The target was large ribosomal subunit protein bL21.

Target sequence: MYAIIKTGGKQIKVEEGQTVYIEKLAAEAGETVTFEDVLFVGGDNVKVGNPTVEGATVTAKVEKQGRAKKITVFRYKPKKNVHKKQGHRQPYTKVTIEKINA

Starting nanobody (the binder), numbered sequentially along the chain like the target: QVQLVESGGGLVQPGGSLRLSCVDSRSSSDYPNRNWYRQAPGKERELVAALRPDNILVYADSVKGRFTISRDNAKNTVYLQMRDLKPEDTAVYYCNLSSRYDTSDGPWGQGTQVTVSS

Co-folded model of the target and the binder:
Amino acid sequence: MYAIIKTGGKQIKVEEGQTVYIEKLAAEAGETVTFEDVLFVGGDNVKVGNPTVEGATVTAKVEKQGRAKKITVFRYKPKKNVHKKQGHRQPYTKVTIEKINA
Amino acid sequence: QVQLVESGGGLVQPGGSLRLSCVDSRSSSDYPNRNWYRQAPGKERELVAALRPDNILVYADSVKGRFTISRDNAKNTVYLQMRDLKPEDTAVYYCNLSSRYDTSDGPWGQGTQVTVSS
């Protein structure tokens, strides 16, 4: 059984026990999050949202807050080439899916 | 100036229920997160429940299954429905707003006392 949830403006496929990285949300490690925007439940017991599956939820445990690996951005000066690295790291929340309540 | 008004606290017996309300008189896009915190005597303030964008709910393990956070956008009101109350839930409960990626950086209400006692 799997679900498709909406978080951070994205649709993410999830299964119980799976670890996923979602767009950062304000939560601390050890807290439980509940996703109420369940768009689809797949597997043996298919349910299609309109736009969400009524009464369906997905619960997850927050493992940590983090940032993705750096994206290197090079900047050049017209007179002398000085490589100025700027790191851009996308913030994320790592969660483990505990239960799909369908 | 943002003003948060909490209500619904009181004295209740163990196993009882209370519903807290928090009215945000000025809805600001800078603070999309809705938070309920509590502070018991001699303890640090702790998150109880929160509402995040995209209908994501956050609960402390100690209240999961007993408390429900909800909102009424037409009334700019956030609720905390507390069921099966226990003596350890005795605390001052605070409504708080926060910016998208923060847990408590916005305004605070003045708090409402919840006392669970025989």
């Amino acid at each position: 059984m799997y679900a498709i949830i909406k978080t951070g403006g994205k649709q993410i496929k999830v299964e119980e026990g799976q670890t996923v990285y979602i767009e950062k949300l304000a939560a601390e490690a050890g807290e439980t999050v509940t996703f109420e925007d369940v768009l689809f439940v797949g597997g043996d017991n298919v349910k299609v949202g309109n736009p969400t599956v009524e009464g369906a939820t997905v619960t997850a445990k927050v493992e940590k807050q983090g940032r993705a690996k750096k994206i290197t951005v090079f900047r050049y000066k017209p007179k002398k080439n000085v490589h100025k690295k700027q790191g851009h790291r996308q913030p994320y929340t790592k969660v483990t899916i505990e239960k799909i309540n369908a | 100036q943002v003003q948060l008004v909490e209500s619904g606290g009181g004295l209740v017996q163990p196993g009882g229920s209370l519903r807290l309300s928090c009215v945000d008189s000025r809805s600001s896009s800078d603070y999309p997160n809705r938070n309920w915190y509590r502070q018991a005597p001699g303890k640090e303030r702790e998150l109880v429940a929160a509402l995040r964008p995209d209908n994501i709910l956050v609960y402390a393990d100690s209240v999961k299954g007993r408390f429900t956070i909800s909102r009424d956008n037409a009334k700019n009101t956030v609720y905390l429905q507390m069921r099966d109350l226990k003596p350890e839930d005795t605390a001052v409960y605070y409504c708080n707003l926060s910016s998208r990626y923060d847990t408590s950086d916005g305004p605070w209400g003045q708090g409402t006392q919840v006392t669970v006692s025989s």

All structures and effects on binding described here were computed, not measured.

## Trial 1: position 99

The mutation was serine 99 to asparagine, in the binder's CDR3 loop. Ser99 had no consistent contact with the target.

Status of the mutation: predicted affinity diminished versus the parent sequence, here the starting nanobody. Asn99 had no consistent contact either, so the interface did not explain the loss. Ser99 was kept.

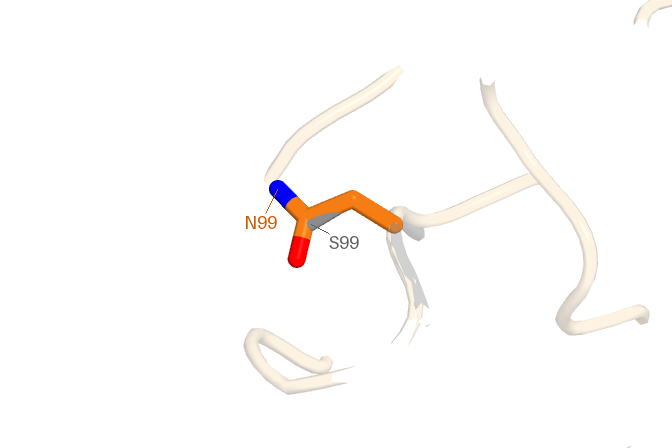
Serine 99 to asparagine, with the old side chain in gray and the new one in orange; target residues, otherwise blue, are too distant to be drawn. These views use one predicted model apiece and draw its polar contacts as dashes; the description keeps to bonds found in a majority of the models.

## Trial 2: position 54

In the binder's CDR2 loop, the mutation was aspartate 54 to asparagine. Asp54 hydrogen bonded to the backbone of target Gly8 and lay near the like charge of target Asp37.

Modelled with the target, the variant was seemingly a much weaker binder than the parent sequence and was dropped. Asn54 only grazed target Gly8 and Asp37, and the hydrogen bond was gone. A carboxylate accepts hydrogen bonds from backbone NH groups more strongly than an amide does, which probably mattered more than relieving the repulsion.

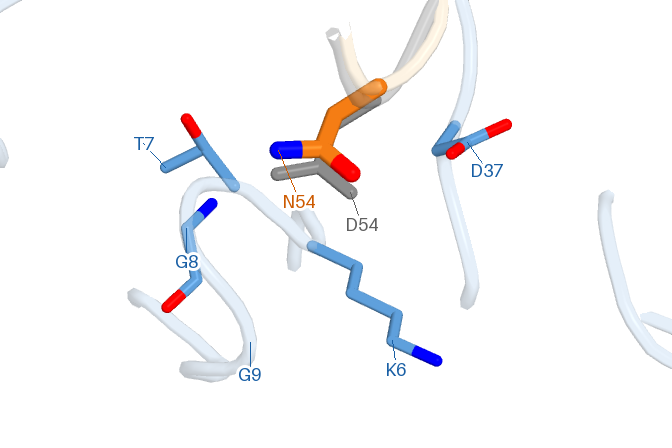
Aspartate 54 to asparagine, beside target Lys6, Thr7, Gly8, Gly9 and Asp37.

## Trial 3: position 52

The mutation was arginine 52 to tyrosine, in CDR2. Arg52 rested against target Ala26 and hydrogen bonded to its backbone.

The complex bearing Tyr52 was predicted to be tighter than that of the parent sequence, and the variant became the new parent. Tyr52 lay across target Leu25, Ala26 and Ala27 and hydrogen bonded to the Ala27 backbone. Binder Asp54 also came against target Lys6. A broad ring with a polar tip likely suited this loop, which offered both nonpolar side chains and exposed backbone.

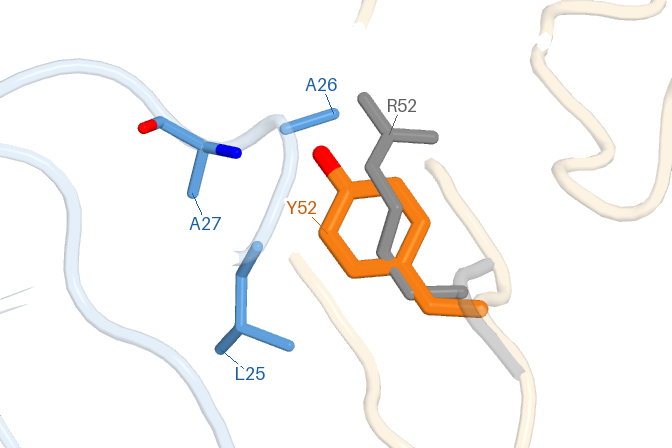
Arginine 52 to tyrosine, with target Leu25, Ala26 and Ala27.

## Trial 4: position 58

This trial took CDR2 valine 58 to serine. Val58 sat against Val33, in a strand of the target.

Status of the mutation: computed affinity fell below that of the parent sequence, and Val58 stayed. Ser58 hydrogen bonded to target Glu31 and the Thr32 backbone, while binder Ile56 picked up the Val33 contact. Binder Tyr52, however, lost its bond to the target's Ala27 backbone. The new polar contacts, which compete with water, probably did not repay that loss and the reduced nonpolar packing.

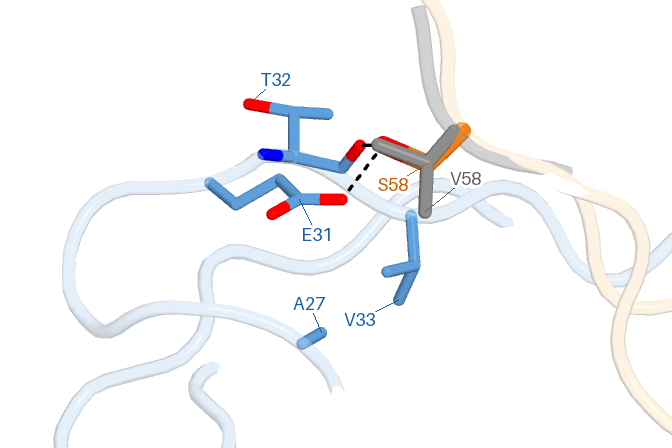
Valine 58 to serine, near target Ala27, Glu31, Thr32 and Val33.

## Trial 5: position 101

The mutation was tyrosine 101 to leucine, in CDR3. Tyr101 hydrogen bonded to target Glu23 and leaned on target Lys24 and Pro91.

In the modelled complex, the variant appeared to be a far weaker binder than the parent sequence and was discarded. It could not be placed reliably on the target, so its contacts were unknown. Leucine has neither a flat ring nor a polar group, and either might have mattered beside these charged residues.

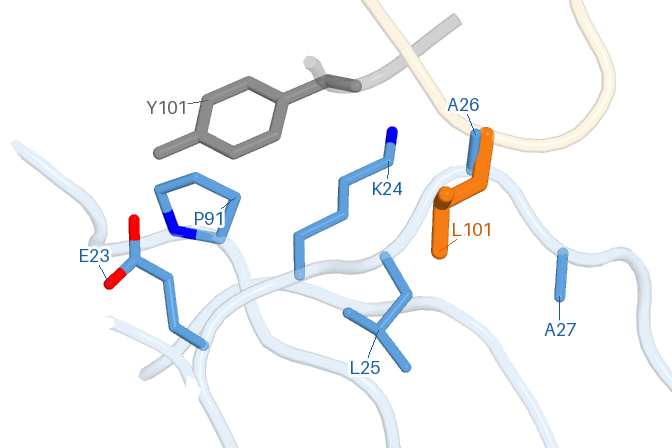
Tyrosine 101 to leucine, overlaid on the parent's pose near target Glu23, Lys24 and Pro91.

## Trial 6: positions 56 and 101

This trial combined isoleucine 56 to methionine in CDR2 with tyrosine 101 to phenylalanine in CDR3. Ile56 nestled against target Thr7, Leu25 and Phe35, while Tyr101 bonded to target Glu23 and touched Lys24 and Pro91.

The complex was expected to be much looser than with the parent sequence, and neither mutation was kept. No dependable binding geometry emerged. Flexible methionine may have fitted the hydrophobic patch poorly, or phenylalanine may have lacked a needed polar group; the trial could not separate these effects.

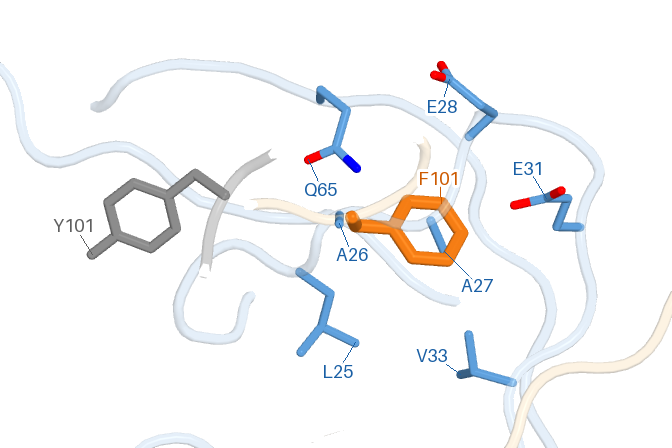
Tyrosine 101 to phenylalanine, overlaid on the parent's pose, with target residues including Leu25, Ala26, Ala27 and Glu28.

## Trial 7: positions 59 and 101

The mutations were tyrosine 59 to aspartate in CDR2 and tyrosine 101 to aspartate in CDR3. Tyr59 only brushed target Thr32, and Tyr101 still engaged target Glu23, Lys24 and Pro91.

Status of the pair: predicted affinity dropped far below that of the parent sequence, so both tyrosines stayed. The variant's position on the target was uncertain. Replacing rings with negative charges plausibly suited this largely acidic surface poorly, especially near target Glu23, though neither mutation could be blamed alone.

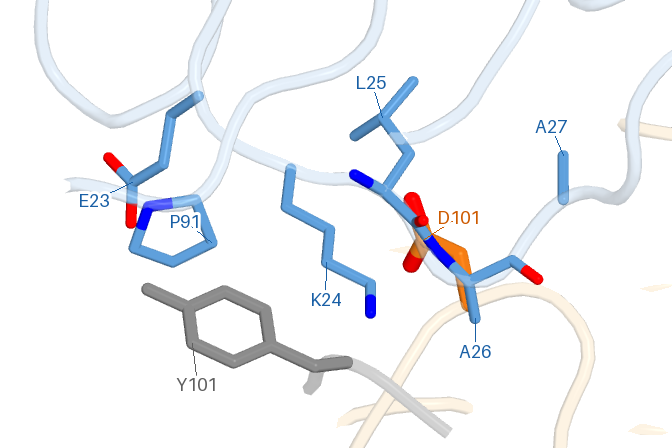
Tyrosine 101 to aspartate, superimposed on the parent's pose near target Glu23, Lys24 and Pro91.

## Trial 8: positions 57 and 100

Here leucine 57 to aspartate in CDR2 accompanied arginine 100 to tyrosine in CDR3. Leu57 paired backbone to backbone with target Thr34 and rested on target Glu36. Arg100 lightly touched target Glu23, Leu25 and Ala26.

The modelled variant was seemingly a much weaker binder than the parent sequence and was set aside. It had no trustworthy placement. Asp57 would have faced the like charge of target Glu36, and Tyr100 removed a positive charge near target Glu23; either could have contributed.

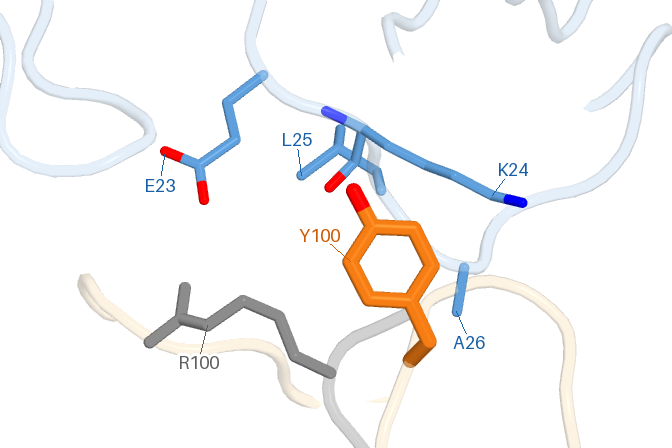
Arginine 100 to tyrosine, overlaid on the parent's pose with target Glu23, Lys24, Leu25 and Ala26.

## Trial 9: position 54

The mutation was aspartate 54 to glutamate, in CDR2. In the current parent, Asp54 touched target Lys6 and Thr7, hydrogen bonded to the backbone of Gly8 and Gly9, and remained near target Asp37.

The complex bearing Glu54 was likely tighter than with the parent sequence, according to the prediction, and the mutation was carried forward. Glu54 kept the backbone bonds and the Thr7 contact without crowding target Asp37. Its extra methylene probably let the carboxylate hold the glycine loop while avoiding the like charge.

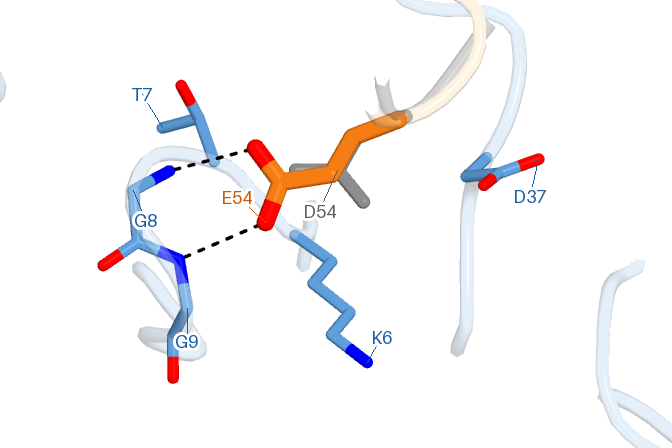
Aspartate 54 to glutamate, with target Lys6, Thr7, Gly8, Gly9 and Asp37.

## Trial 10: position 52

This trial took CDR2 tyrosine 52 to glutamine. Tyr52 covered target Leu25, Ala26 and Ala27 and bonded to the Ala27 backbone.

Status of the mutation: predicted affinity declined relative to the parent sequence, and Tyr52 was retained. Like the original arginine, Gln52 touched only target Ala26 and bonded to its backbone. Binder Val58 also lost target Val33, binder Arg100 its salt bridge to target Glu23, and binder Tyr101 its contact with target Pro91. The ring's wider coverage apparently helped seat the rest of the interface.

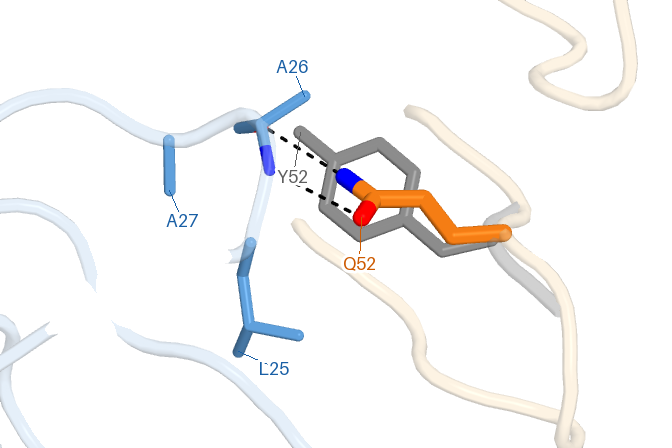
Tyrosine 52 to glutamine, beside target Leu25, Ala26 and Ala27.

## Trial 11: position 31

The mutation was tyrosine 31 to phenylalanine, in the binder's CDR1 loop. Tyr31 made no lasting contact with the target.

Modelled in complex, the variant seemed about as strong a binder as the parent sequence, which was left unchanged. Phe31 made no lasting contact either, so the hydroxyl presumably contributed little.

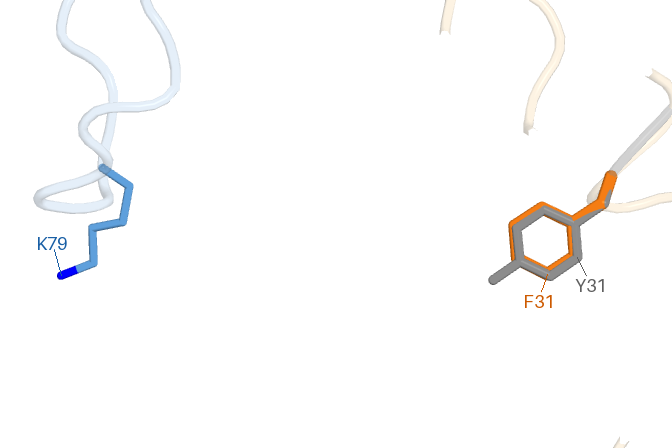
Tyrosine 31 to phenylalanine, with target Lys79.

## Trial 12: position 99

This trial took CDR3 serine 99 to glycine. Ser99 still had no regular partner on the target.

The predicted complex was about as tight as with the parent sequence, and Ser99 stayed. Gly99 found no partner, and binder Val58 lost contact with target Glu31 at no evident cost. Together with the asparagine result, this suggested a preference for small residues here, perhaps for the loop's own shape.

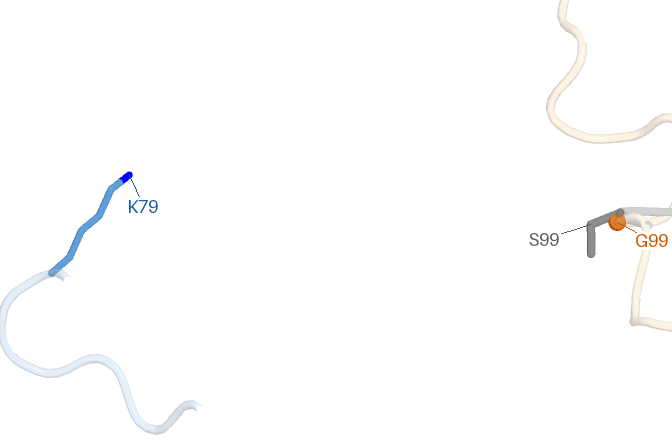
Serine 99 to glycine, with target Lys79.

## Trial 13: position 54

The mutation was glutamate 54 to serine, in CDR2. Glu54 lay against target Thr7 and bonded to the backbone of Gly8 and Gly9.

Status of the mutation: computed affinity fell sharply from that of the parent sequence, and Glu54 was kept. Ser54 lost those bonds and merely skimmed target Lys6, Thr7, Gly8 and Asp37, while binder Val58 lost target Glu31. Both neutral replacements had now fared badly, suggesting that the glycine loop favored a carboxylate.

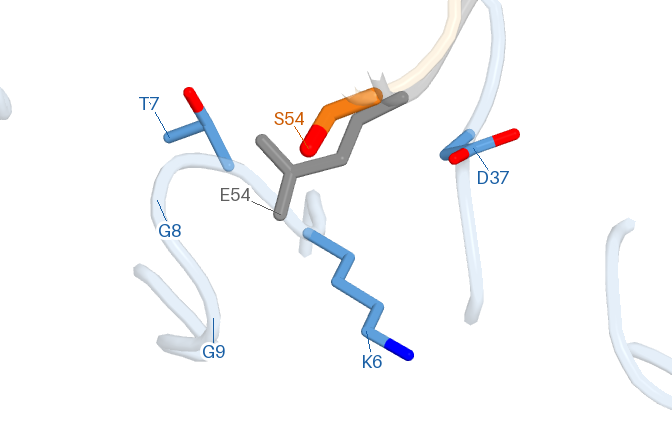
Glutamate 54 to serine, near target Lys6, Thr7, Gly8, Gly9 and Asp37.

## Trial 14: positions 101 and 103

Both mutations were in CDR3: tyrosine 101 to histidine and threonine 103 to arginine. Tyr101 bonded to target Glu23 and touched Lys24 and Pro91, while Thr103 rested on target Ala26 and Glu28.

The variant, modelled with the target, was seemingly a stronger binder than the parent sequence and replaced it. Arg103 kept the threonine's contacts and added a hydrogen bond to the target's Ala26 backbone and salt bridges to Glu28 and Glu31. His101 retained only target Lys24, and binder Val58 lost target Val33.

Charge pairing was a plausible source of the gain, but neither mutation was tested alone. The bond to target Glu23 was dispensable in this combination; a polar ring at binder position 101 may have been enough.

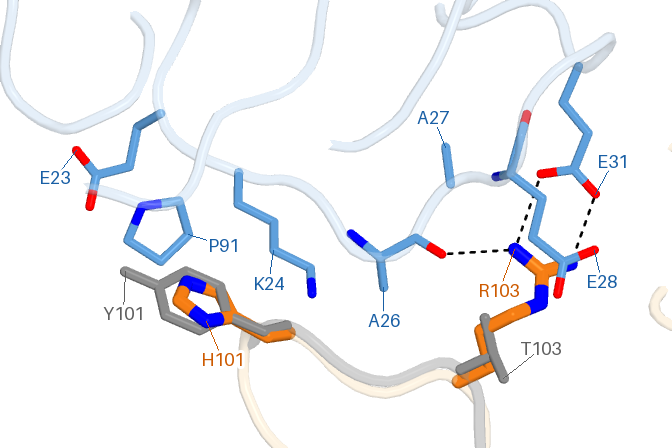
Tyrosine 101 to histidine and threonine 103 to arginine, with target residues including Glu23, Lys24, Ala26, Glu28 and Glu31.

## Trial 15: positions 54 and 55

This trial paired glutamate 54 to aspartate with asparagine 55 to valine, both in CDR2. Glu54 touched target Lys6 and Thr7 and bonded to the Gly8 and Gly9 backbone. Asn55 paired backbone to backbone with target Glu36 and lay against Asp37, hydrogen bonding to it.

The complex was predicted to be looser than with the parent sequence, and both mutations were dropped. Asp54 kept the glutamate's contacts but again sat near target Asp37. Val55 preserved the backbone pairing and leaned on target Glu36, but lost Asp37. Binder Ile56 gained target Thr7, and binder Val58 shifted from target Glu31 to Val33. Renewed repulsion and the missing hydrogen bond may both have contributed.

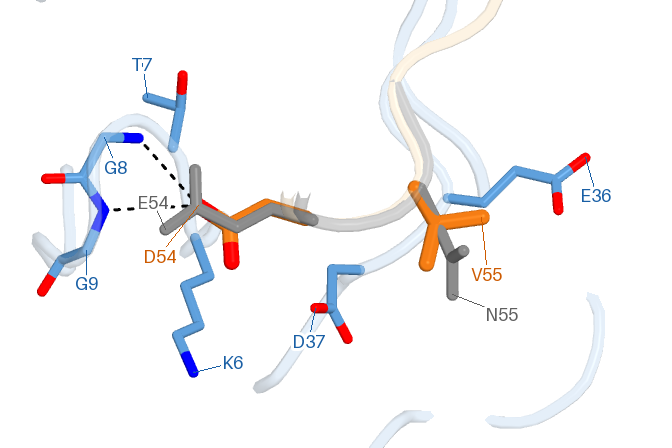
Glutamate 54 to aspartate and asparagine 55 to valine, with target residues including Gly8, Gly9, Glu36 and Asp37.

## Trial 16: position 57

The mutation was leucine 57 to valine, in CDR2. Leu57 paired with the backbone of target Thr34 and rested on Glu36.

Status of the mutation: predicted affinity stayed near that of the parent sequence, and Leu57 remained. Val57 kept both interactions and also packed against target Thr34. Binder Ile56 and Val58 gained target Thr7 and Val33, respectively, while binder Tyr52 left target Ala27 to bond with the Ala26 backbone, and binder Arg103 stopped packing against target Glu28. The backbone pairing probably mattered more than the choice between these aliphatic side chains.

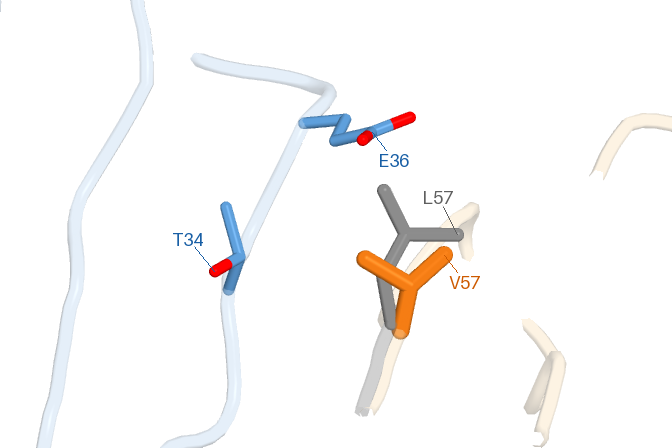
Leucine 57 to valine, beside target Thr34 and Glu36.

## Trial 17: position 33

This trial took CDR1 asparagine 33 to tryptophan. Asn33 made only glancing contact with target Ala26.

In the modelled complex, the variant appeared a far weaker binder than the parent sequence and was not kept. No reliable arrangement was found. The bulky indole may have crowded the target's Ala26 loop or the neighboring binder side chains.

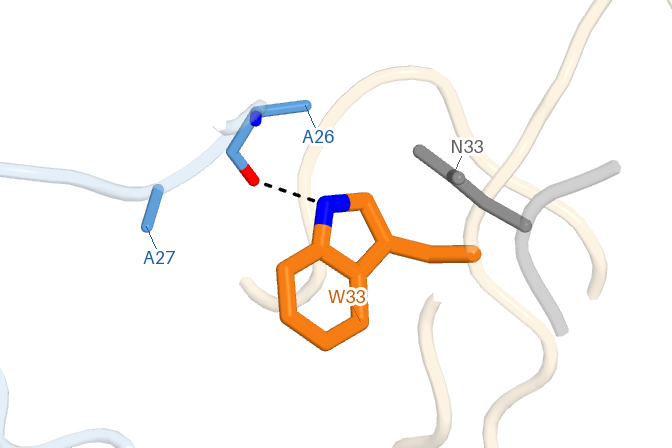
Asparagine 33 to tryptophan, with target Ala26 and Ala27.

## Trial 18: position 103

The mutation was arginine 103 to aspartate, in CDR3. Arg103 packed against target Ala26 and Glu28, bonded to the Ala26 backbone, and formed salt bridges with Glu28 and Glu31.

The complex bearing Asp103 was expected to be looser than with the parent sequence, so Arg103 stayed. Asp103 lost all of these interactions and placed a like charge near target Glu28, although binder Val58 regained target Val33. The result supported a preference for positive charge at this acidic patch.

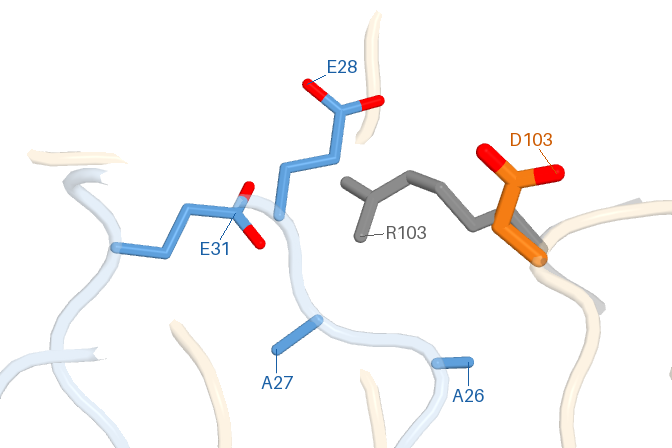
Arginine 103 to aspartate, near target Ala26, Ala27, Glu28 and Glu31.

## Trial 19: positions 59 and 100

The mutations were tyrosine 59 to tryptophan in CDR2 and arginine 100 to lysine in CDR3. Tyr59 grazed target Thr32, and Arg100 lay loosely by target Gly8 and the stretch from Glu23 to Ala26.

Status of the pair: predicted affinity diminished versus the parent sequence, and neither was carried forward. Trp59 settled against target Thr34, Lys100 formed a salt bridge with target Glu23, and binder Ile56 gained target Thr7. Binder Tyr52 lost its packing against target Ala27. With more apparent gains than losses, the contacts did not readily explain the result.

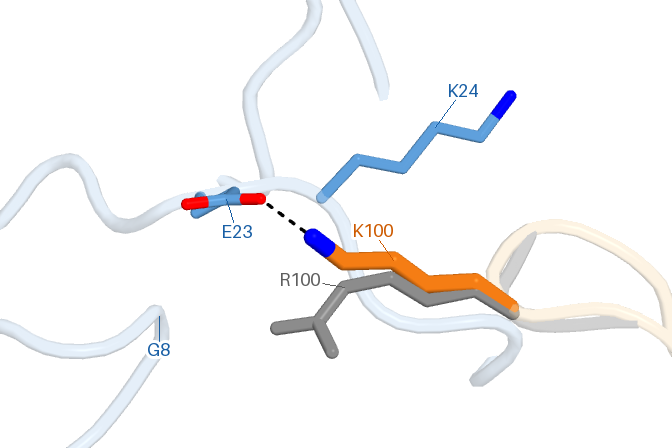
Arginine 100 to lysine, with target Gly8, Glu23 and Lys24.

## The resulting design and the target's preferences

The best design came from trial 14. It carried arginine 52 to tyrosine, aspartate 54 to glutamate, tyrosine 101 to histidine and threonine 103 to arginine. Its interface was modelled with confidence, and its predicted binding was far stronger than the starting nanobody's.

Final sequence: QVQLVESGGGLVQPGGSLRLSCVDSRSSSDYPNRNWYRQAPGKERELVAALYPENILVYADSVKGRFTISRDNAKNTVYLQMRDLKPEDTAVYYCNLSSRHDRSDGPWGQGTQVTVSS

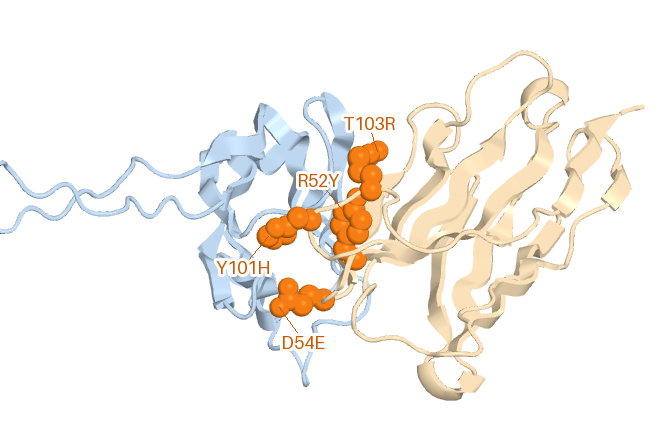
The whole final complex, with the target in pale blue, the binder in pale orange and the side chains that differ from the start as orange spheres.

The predictions favored an interface carried mainly by CDR2. Binder position 52 did best with tyrosine across target Leu25 to Ala27. Position 54 favored a carboxylate for the target's Gly8 and Gly9 backbone, preferably glutamate, which avoided target Asp37. Binder Asn55 and Leu57 paired with the target backbone at Glu36 and Thr34, with valine tolerated at 57. Between them, binder Ile56 met the hydrophobic patch of target Leu25 and Phe35, though it was never varied alone. Binder position 58 preferred valine to serine, and framework Lys64, left untested, bonded to target Thr32.

In CDR3, the predictions favored arginine at 103, facing target Glu28 and Glu31, and a polar ring, histidine or tyrosine, at 101 beside target Lys24. They disfavored neutral residues at binder position 54, glutamine at 52, leucine at 101, asparagine at 99, the bulk of tryptophan at 33, and new negative charges facing the target's acidic residues.